The target is an EthD family reductase from Actinomycetes, possibly a single domain of the full protein.

Target sequence: MVRFLVVYETPTDPAAFDEHYRQVHIPLAKKLPGLRRYTVSRDVAALRGEPFYLVAELDWDDMDALRAAFASPEGQATARDIAELVPDGGIRSMIFELNDA

Starting design, a helical minibinder of 91 residues: SKERALELAEELLEKLRERLERSMGDKDAFLAVASMIFSVFFVFAAVKHRELSEEKYEAMEEILEELIEKVDSASDETLEELVEELAEKTR

A model of the two together, with the target as the first chain:
């Protein structure tokens, strides 16, 4: 299992972000090939420091499946939409394998 | 110009997508190209939605033309340096 983790800082216009994320971004991302799970945070609370505004987690079976999704037309459309969603660049993202502890 | 910079950015994105596909078997190369594609999408959005000086548009066009020329043969490191230089013009 491989996870793509995306964290968003508080956007300049939270209402606009919420509307675009729900109406445009989620529908695009749901079309990603091989996607096993897609979760979006609700009511993020920080134990220390500033909270992220929203946390998204997307899972594929393996790294090959993730890479195929990223290279797909759906993956490129989703990536292009990120720059429209957060034009100020308040986003960090990372990819890692999941192992049972 | 704004329009020319957008045209060049789209051409670069298509070539980077092709390079991404060639990198499918190498995790480190794939991630390097994916990261560059994200950066170019942010550049594209900045050019599309902001008013930059004509000097900045011309500088970006030169960098984009060099990227397009080199994207098929240059190392990831060379391309990453040029993409970072490109991104700096939007700040």
């Amino acid at each position: 299992m491989v996870r793509f983790l995306v964290v968003y800082e508080t956007p300049t216009d939270p209402a606009a972000f919420d509307e675009h994320y729900r109406q445009v971004h989620i529908p695009l991302a749901k079309k990603l090939p091989g996607l096993r799970r897609y979760t979006v945070s609700r009511d993020v609370a920080a134990l220390r420091g500033e909270p992220f505004y929203l946390v998204a987690e997307l899972d594929w079976d393996d790294m090959d499946a993730l890479r195929a999704a990223f290279a797909s037309p759906e993956g490129q459309a989703t990536a292009r939409d990120i720059a429209e969603l957060v034009p100020d660049g308040g986003i960090r993202s990372m990819i890692f394998e999941l192992n049972d502890a | 110009s704004k329009e020319r910079a957008l045209e060049l950015a789209e051409e670069l994105l298509e070539k980077l997508r092709e390079r991404l596909e060639r990198s499918m078997g190498d995790k480190d190369a794939f991630l390097a190209v994916a990261s560059m594609i994200f950066s170019v999408f942010f550049v594209f959005a900045a050019v599309k939605h902001r008013e930059l000086s004509e000097e900045k548009y011309e500088a970006m066009e030169e960098i984009l033309e060099e990227l397009i020329e080199k994207v098929d043969s240059a190392s990831d490191e060379t391309l990453e340096e040029l993409v970072e230089e490109l991104a700096e013009k939007t700040r």

The site is mostly helical. It includes target M63, L66, R67, A68, F70 and A71, continues through Q76, A79, R80, I82, A83 and E84, and takes in V86 and G89 in a loop and I91 and I95 on strand segments. The binder meets it with helices 1 and 2. All structures and outcomes here are computed, with no affinity measurement behind them.

Step 1. What L13D/E21N/F38Y does to predicted binding is weaken it greatly. In the starting design, binder F38 rests against target A79 and I82, while L13 and E21 only graze target R80 and A71. The variant cannot be placed reliably. A hydroxyl beside nonpolar groups and a helix-destabilizing aspartate are both plausible causes.

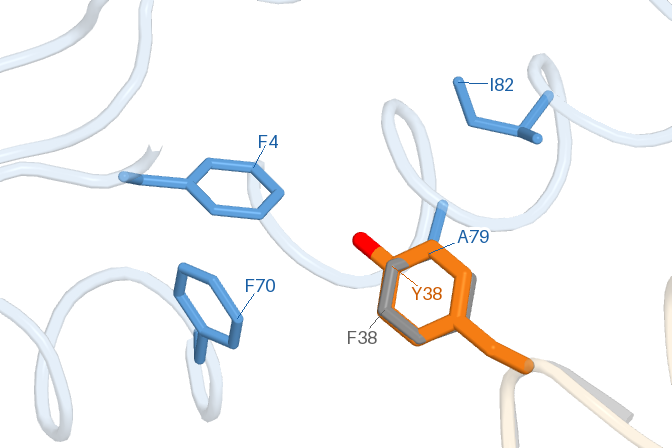
F38Y near target F4, F70, A79 and I82, with the old side chain gray, the new one orange and target residues blue. In every panel, a dashed line is a polar contact in that particular model; some don't hold up in repeat predictions, and the text doesn't count them.

Step 2. The expected effect of E10D/F30E/F41H on affinity is strongly detrimental. Beforehand, binder E10 forms a salt bridge with target R80, F30 lies against target R67 and F70, and F41 covers target A79 and R80. No dependable pose remains, perhaps because two hydrophobic rings turn polar while the acid loses reach.

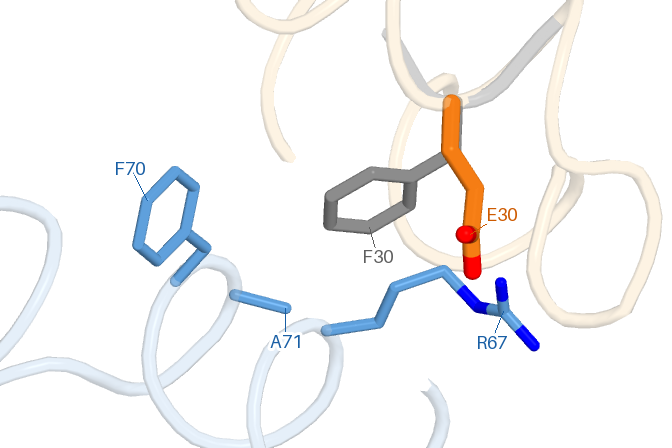
F30E overlaid on the earlier pose, with target R67, F70 and A71.

Step 3. In terms of modelled binding, I37E/F41Q/A45N is a long way behind the best design so far. It puts polar groups along helix 2 where nonpolar ones meet target Q76, A79, R80 and A83. The resulting placement is uncertain, and lost hydrophobic burial is a reasonable guess at why.

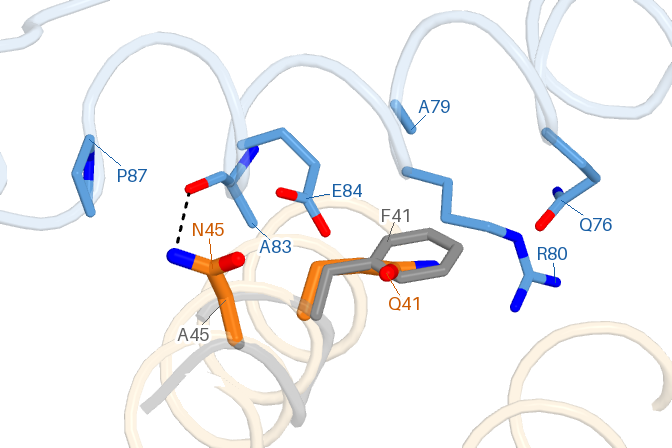
F41Q/A45N with target Q76, A79, R80, A83, E84 and P87.

Step 4. Under R4K/L20M/E21K, predicted affinity moves downward. Binder M20 sits against target A71 as leucine does, position 21 still only brushes that alanine, and position 4 has no lasting contact either way. The contacts do not explain the loss.

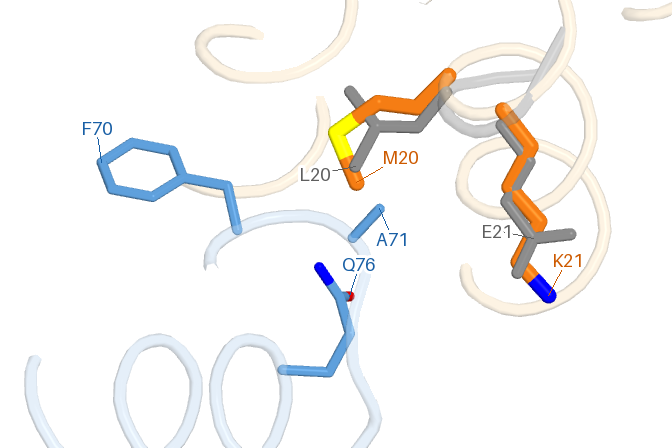
L20M/E21K beside target F70, A71 and Q76.

Step 5. If R17Q/E18R/F42M is introduced, binding is expected to weaken. Binder Q17 stays against target Q76 and adds a hydrogen bond to the backbone of target A71, while position 18 makes no steady contact. Binder F42 spans target I82, A83, V86, G89 and I91, but methionine retains only V86. A slender chain probably fills this patch less well than a broad ring.

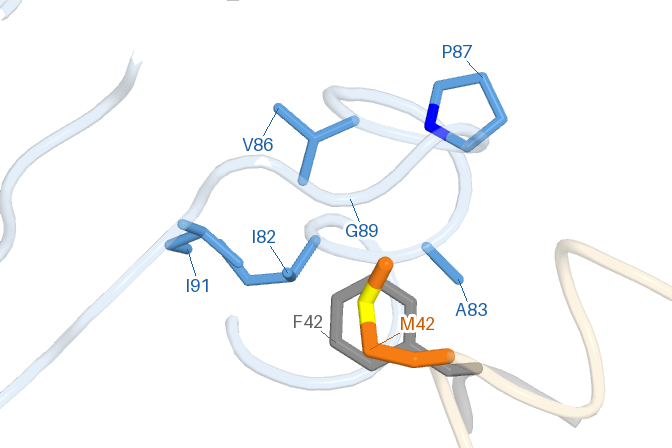
F42M among target I82, A83, V86, P87, G89 and I91.

Step 6. When R17L/L31F goes into the binder, computed affinity falls sharply. Binder L31 skims target M63 and I95, whereas F31 presses on both and on target L66 and R67. Binder L17 still meets target Q76, but the salt bridge from binder E10 to target R80 disappears. A disturbance along helix 1 may outweigh the added packing.

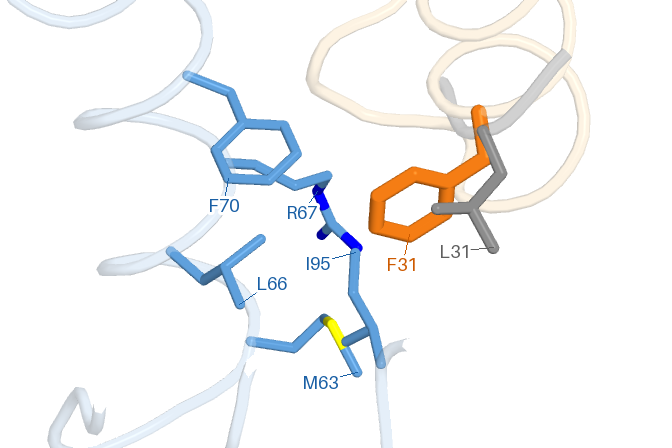
L31F with target M63, L66, R67, F70 and I95.

Step 7. What F30M/F42N does to modelled binding is weaken it severely. It removes the binder rings that lie on target R67 and F70 and on the patch around target I82 and V86. No trustworthy pose emerges, consistent with one or both rings anchoring helix 2.

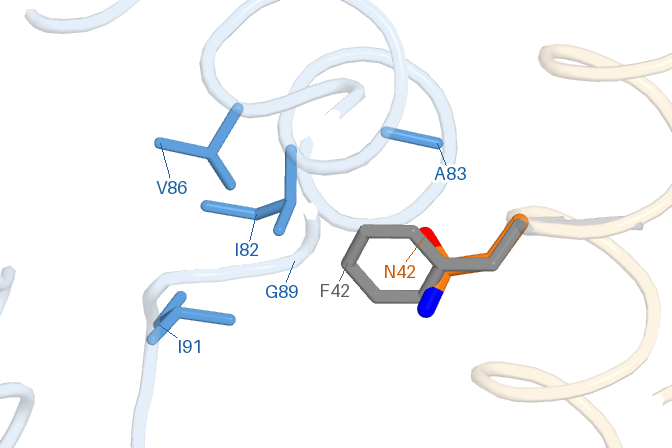
F42N overlaid on the earlier pose, with target I82, A83, V86, G89 and I91.

Step 8. The predicted effect of I37Q/F38Q on affinity is beneficial. Binder I37 hardly reaches target Q76, but Q37 hydrogen-bonds to it. Binder Q38 keeps the contact with target I82 and trades packing on target A79 for a hydrogen bond to its backbone. Long, neutral amides seem suited to these polar partners, though neither substitution is tested alone. Both are carried forward in the best design so far.

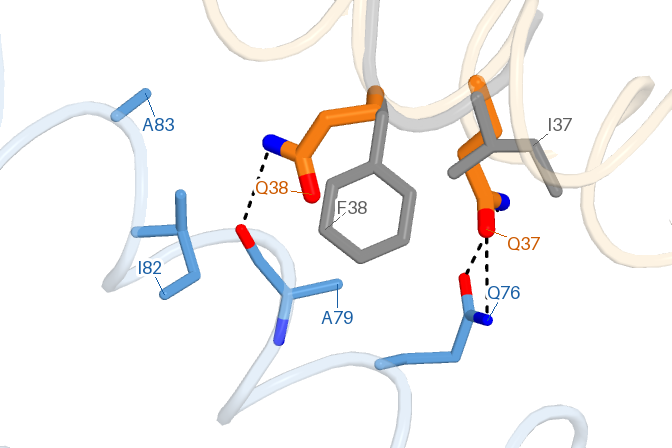
I37Q/F38Q with target Q76, A79, I82 and A83.

Step 9. In terms of computed binding, L13I/L31F/A87S is an improvement over the best design so far. Binder position 31 goes from grazing target I95 to nestling against target M63, L66, F70 and I95, and neighboring binder F30 gains contact with target A71. Binder I13 only skims target R80, and binder S87 has no steady contact. Filling the hydrophobic patch is the likeliest explanation, which would point to R17L as the trouble in step 6. All three substitutions are kept.

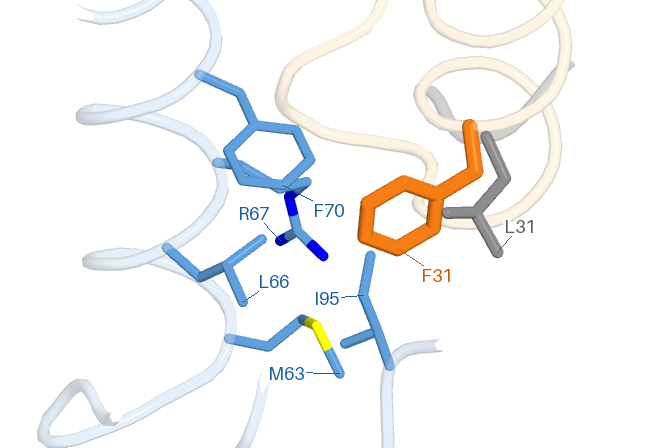
L31F beside target M63, L66, R67, F70 and I95.

Step 10. Under R17F/F30L/F44W, expected affinity moves far downward. Binder F17 adds contact with target A71 and W44 settles on target R80, but L30 holds only target R67, giving up F70 and A71. Binder F31 also loses target L66 and F70, and binder E10 loses its salt bridge. The new rings apparently cannot make up for this.

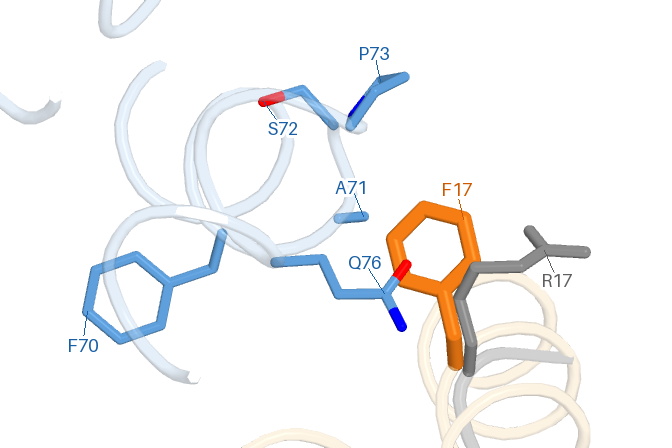
R17F near target F70, A71, S72, P73 and Q76.

Step 11. If F30Y/K48I is introduced, binding is predicted to weaken greatly. Binder K48 is by now only marginally in touch with target E84, whereas F30 fits against target R67, F70 and A71. The ring's surroundings may not accommodate a hydroxyl, but without a reliable pose this is conjecture.

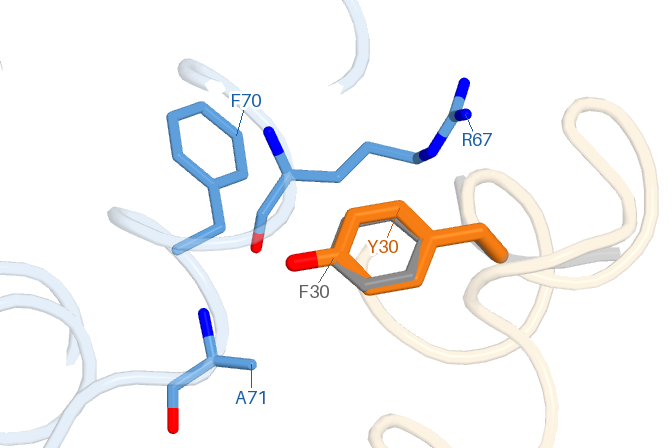
F30Y overlaid on the earlier pose, with target R67, F70 and A71.

Step 12. When E21Y/K27I/Q38E goes into the binder, modelled affinity falls. Two fringe positions engage more closely: binder Y21 lies on target A71 and hydrogen-bonds to its backbone, and I27 meets target M63 and R67. Binder E38, however, loses hold of target A79 and I82. Unlike glutamine, a carboxylate cannot donate a hydrogen bond to a backbone carbonyl, and it is costly to bury, which may account for the net loss.

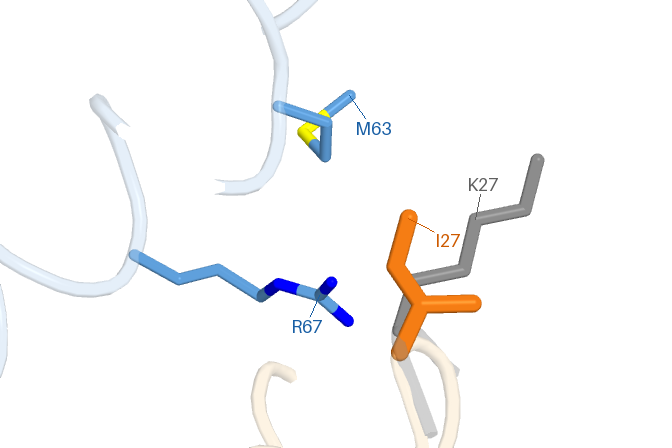
K27I beside target M63 and R67.

Step 13. What F30H/F42M/K48R does to computed binding is weaken it drastically. The variant has no credible placement. Histidine brings polarity to the binder's contact with target F70, and methionine, as step 5 suggests, covers less of the patch around target V86. Either could contribute.

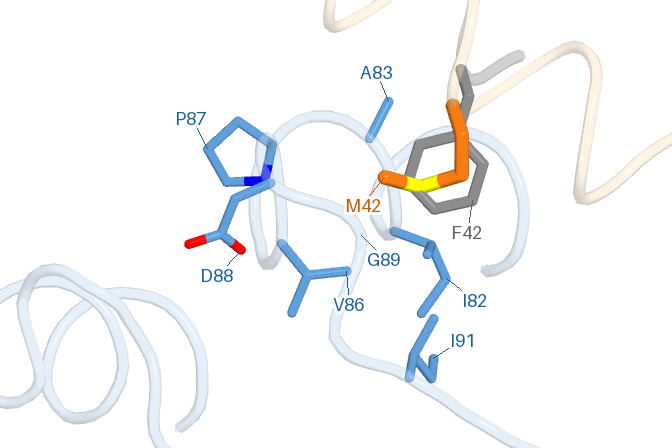
F42M with target I82, A83, V86, P87, D88, G89 and I91.

Step 14. The expected effect of I13E/K27L/F30D on affinity is severely detrimental. Binder I13 and K27 lie lightly on target R80 and R67. Acids near these arginines might seem attractive, yet the model finds no convincing complex. Short, charged aspartate is probably a poor replacement for the nonpolar face of binder F30.

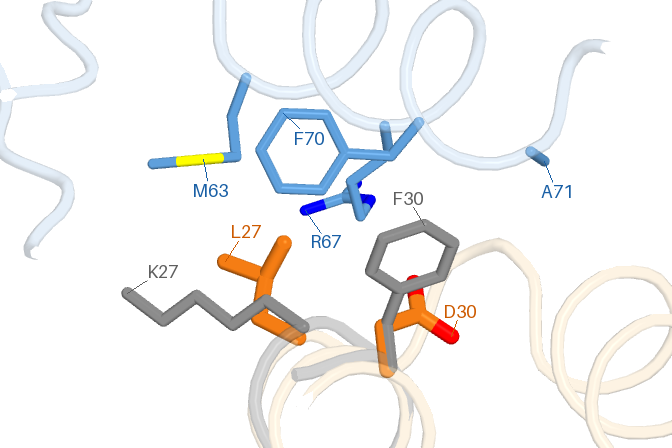
K27L/F30D overlaid on the earlier pose, with target M63, R67, F70 and A71.

Step 15. In terms of predicted binding, L20A/Q37E/F44W is a large setback from the best design so far. Binder A20 no longer reaches target A71, E37 drops the hydrogen bond to target Q76, and W44 finds no steady partner. The pose shifts, separating binder E10 from target R80, F31 from target F70 and F42 from target I82. Binder L20, Q37 or both may help hold the helices in register.

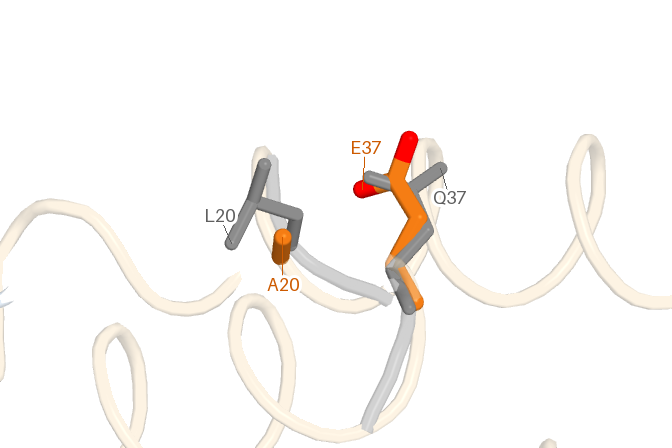
L20A/Q37E with the old binder overlaid on the new pose and no target residue drawn.

Step 16. Under R4K/F44H/L52F, computed affinity hardly moves. Binder positions 4 and 52 make no lasting contact, and H44 grazes target R80 as phenylalanine does. Binder K48 regains the salt bridge to target E84 seen in the starting design, without evident net benefit. The substitutions are not kept.

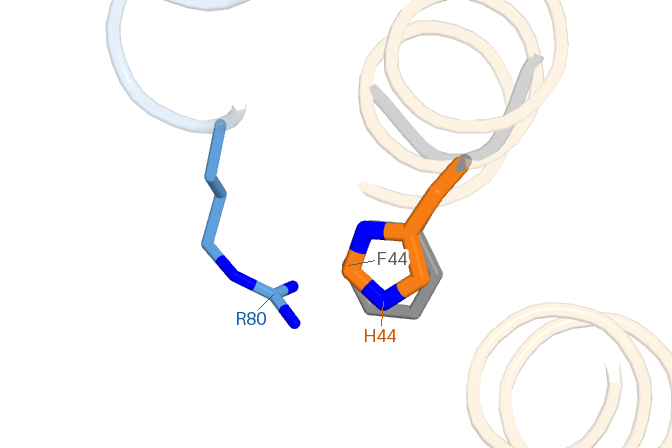
F44H beside target R80.

Step 17. If F30Y/Q38V is introduced, binding is expected to weaken a great deal. The complex cannot be modelled with confidence. Valine's side chain cannot replace the hydrogen bond from binder Q38 to target A79, and it favors helices less. F30Y also features in step 11, so the blame cannot be divided.

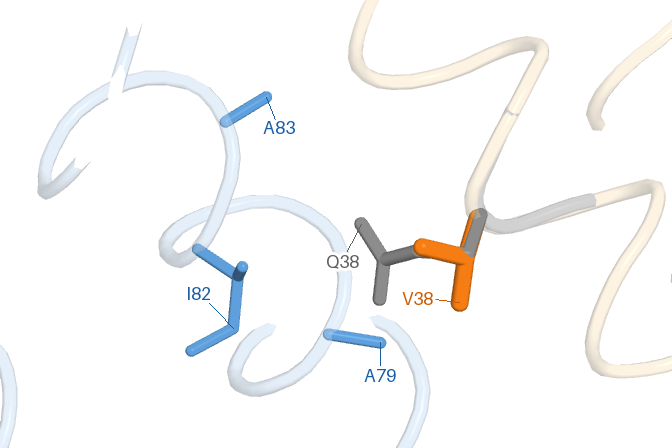
Q38V overlaid on the earlier pose, with target A79, I82 and A83.

Step 18. When L20M/F31L/F44L goes into the binder, predicted affinity roughly holds. Binder L31 keeps only target I95, M20 moves from target A71 to F70, and L44 stays at the edge of target R80. Methionine may offset the lost ring, or F31 may matter less than step 9 implies. The best design so far is unchanged.

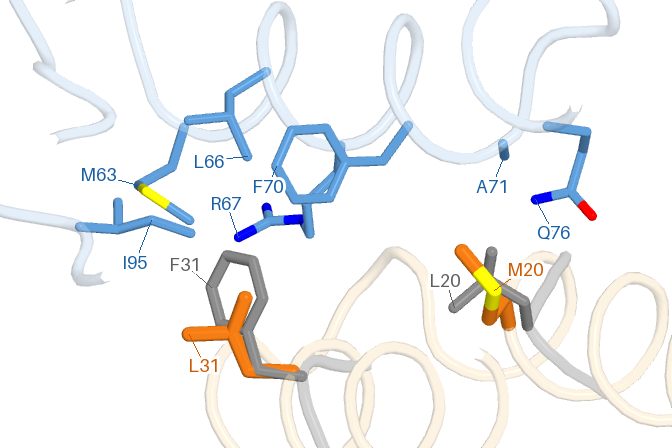
L20M/F31L with target M63, L66, R67, F70, A71, Q76 and I95.

Step 19. What F41Y/A45M does to modelled binding is weaken it sharply. Binder Y41 preserves contact with target A79 and R80, and F31 picks up target R67. Binder M45 extends past target A83 onto E84, while binder H49 loses both its hydrogen bond and its packing there. The longer side chain may crowd out the histidine, although the new hydroxyl could also carry a cost.

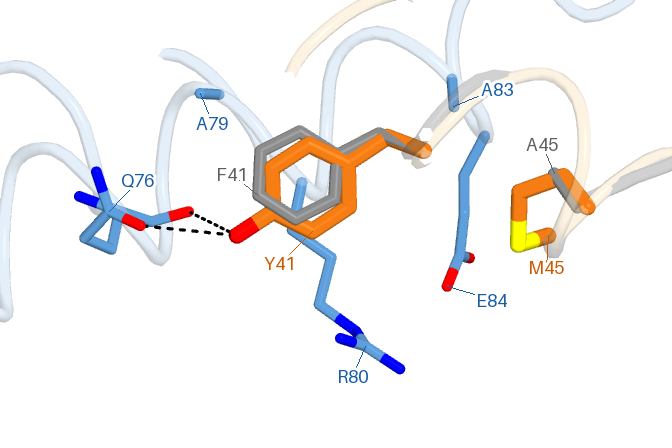
F41Y/A45M with target Q76, A79, R80, A83 and E84.

The best design overall comes from step 9 and carries L13I/L31F/I37Q/F38Q/A87S. Its predicted binding is far better than that of the starting design, and its interface is modelled with confidence.

Final sequence: SKERALELAEELIEKLRERLERSMGDKDAFFAVASMQQSVFFVFAAVKHRELSEEKYEAMEEILEELIEKVDSASDETLEELVEELSEKTR

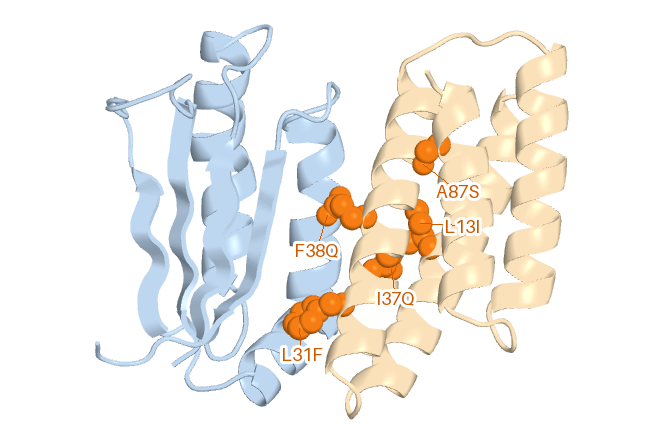
The whole final complex, with the target pale blue, the binder pale orange and side chains that differ from the start as orange spheres.

The predictions favor a binder whose helix 2 combines hydrophobic rings with neutral hydrogen bonding. Binder F30 covers target R67, F70 and A71, F41 covers target A79 and R80, and F42 covers target I82, A83, V86 and G89. Every variant replacing one of these rings fares worse, though always with other substitutions present. Binder F31 suits the patch around target M63, L66 and I95, but leucine is tolerated in one combination. Between the rings, the favored pair is binder Q37 and Q38, bonding to target Q76 and the backbone of target A79.

Around that core, the predictions favor a small residue at binder position 45, leaving H49 access to target E84, and on helix 1 they favor keeping E10 paired with target R80, R17 on target Q76 and a sizable nonpolar residue at position 20. Binder position 44 looks more permissive, although both variants with tryptophan there fare badly. They argue against shrinking the rings at binder positions 30, 41 and 42 or making them polar, against acids at 37 and 38, and against gaining peripheral contacts at the expense of central ones.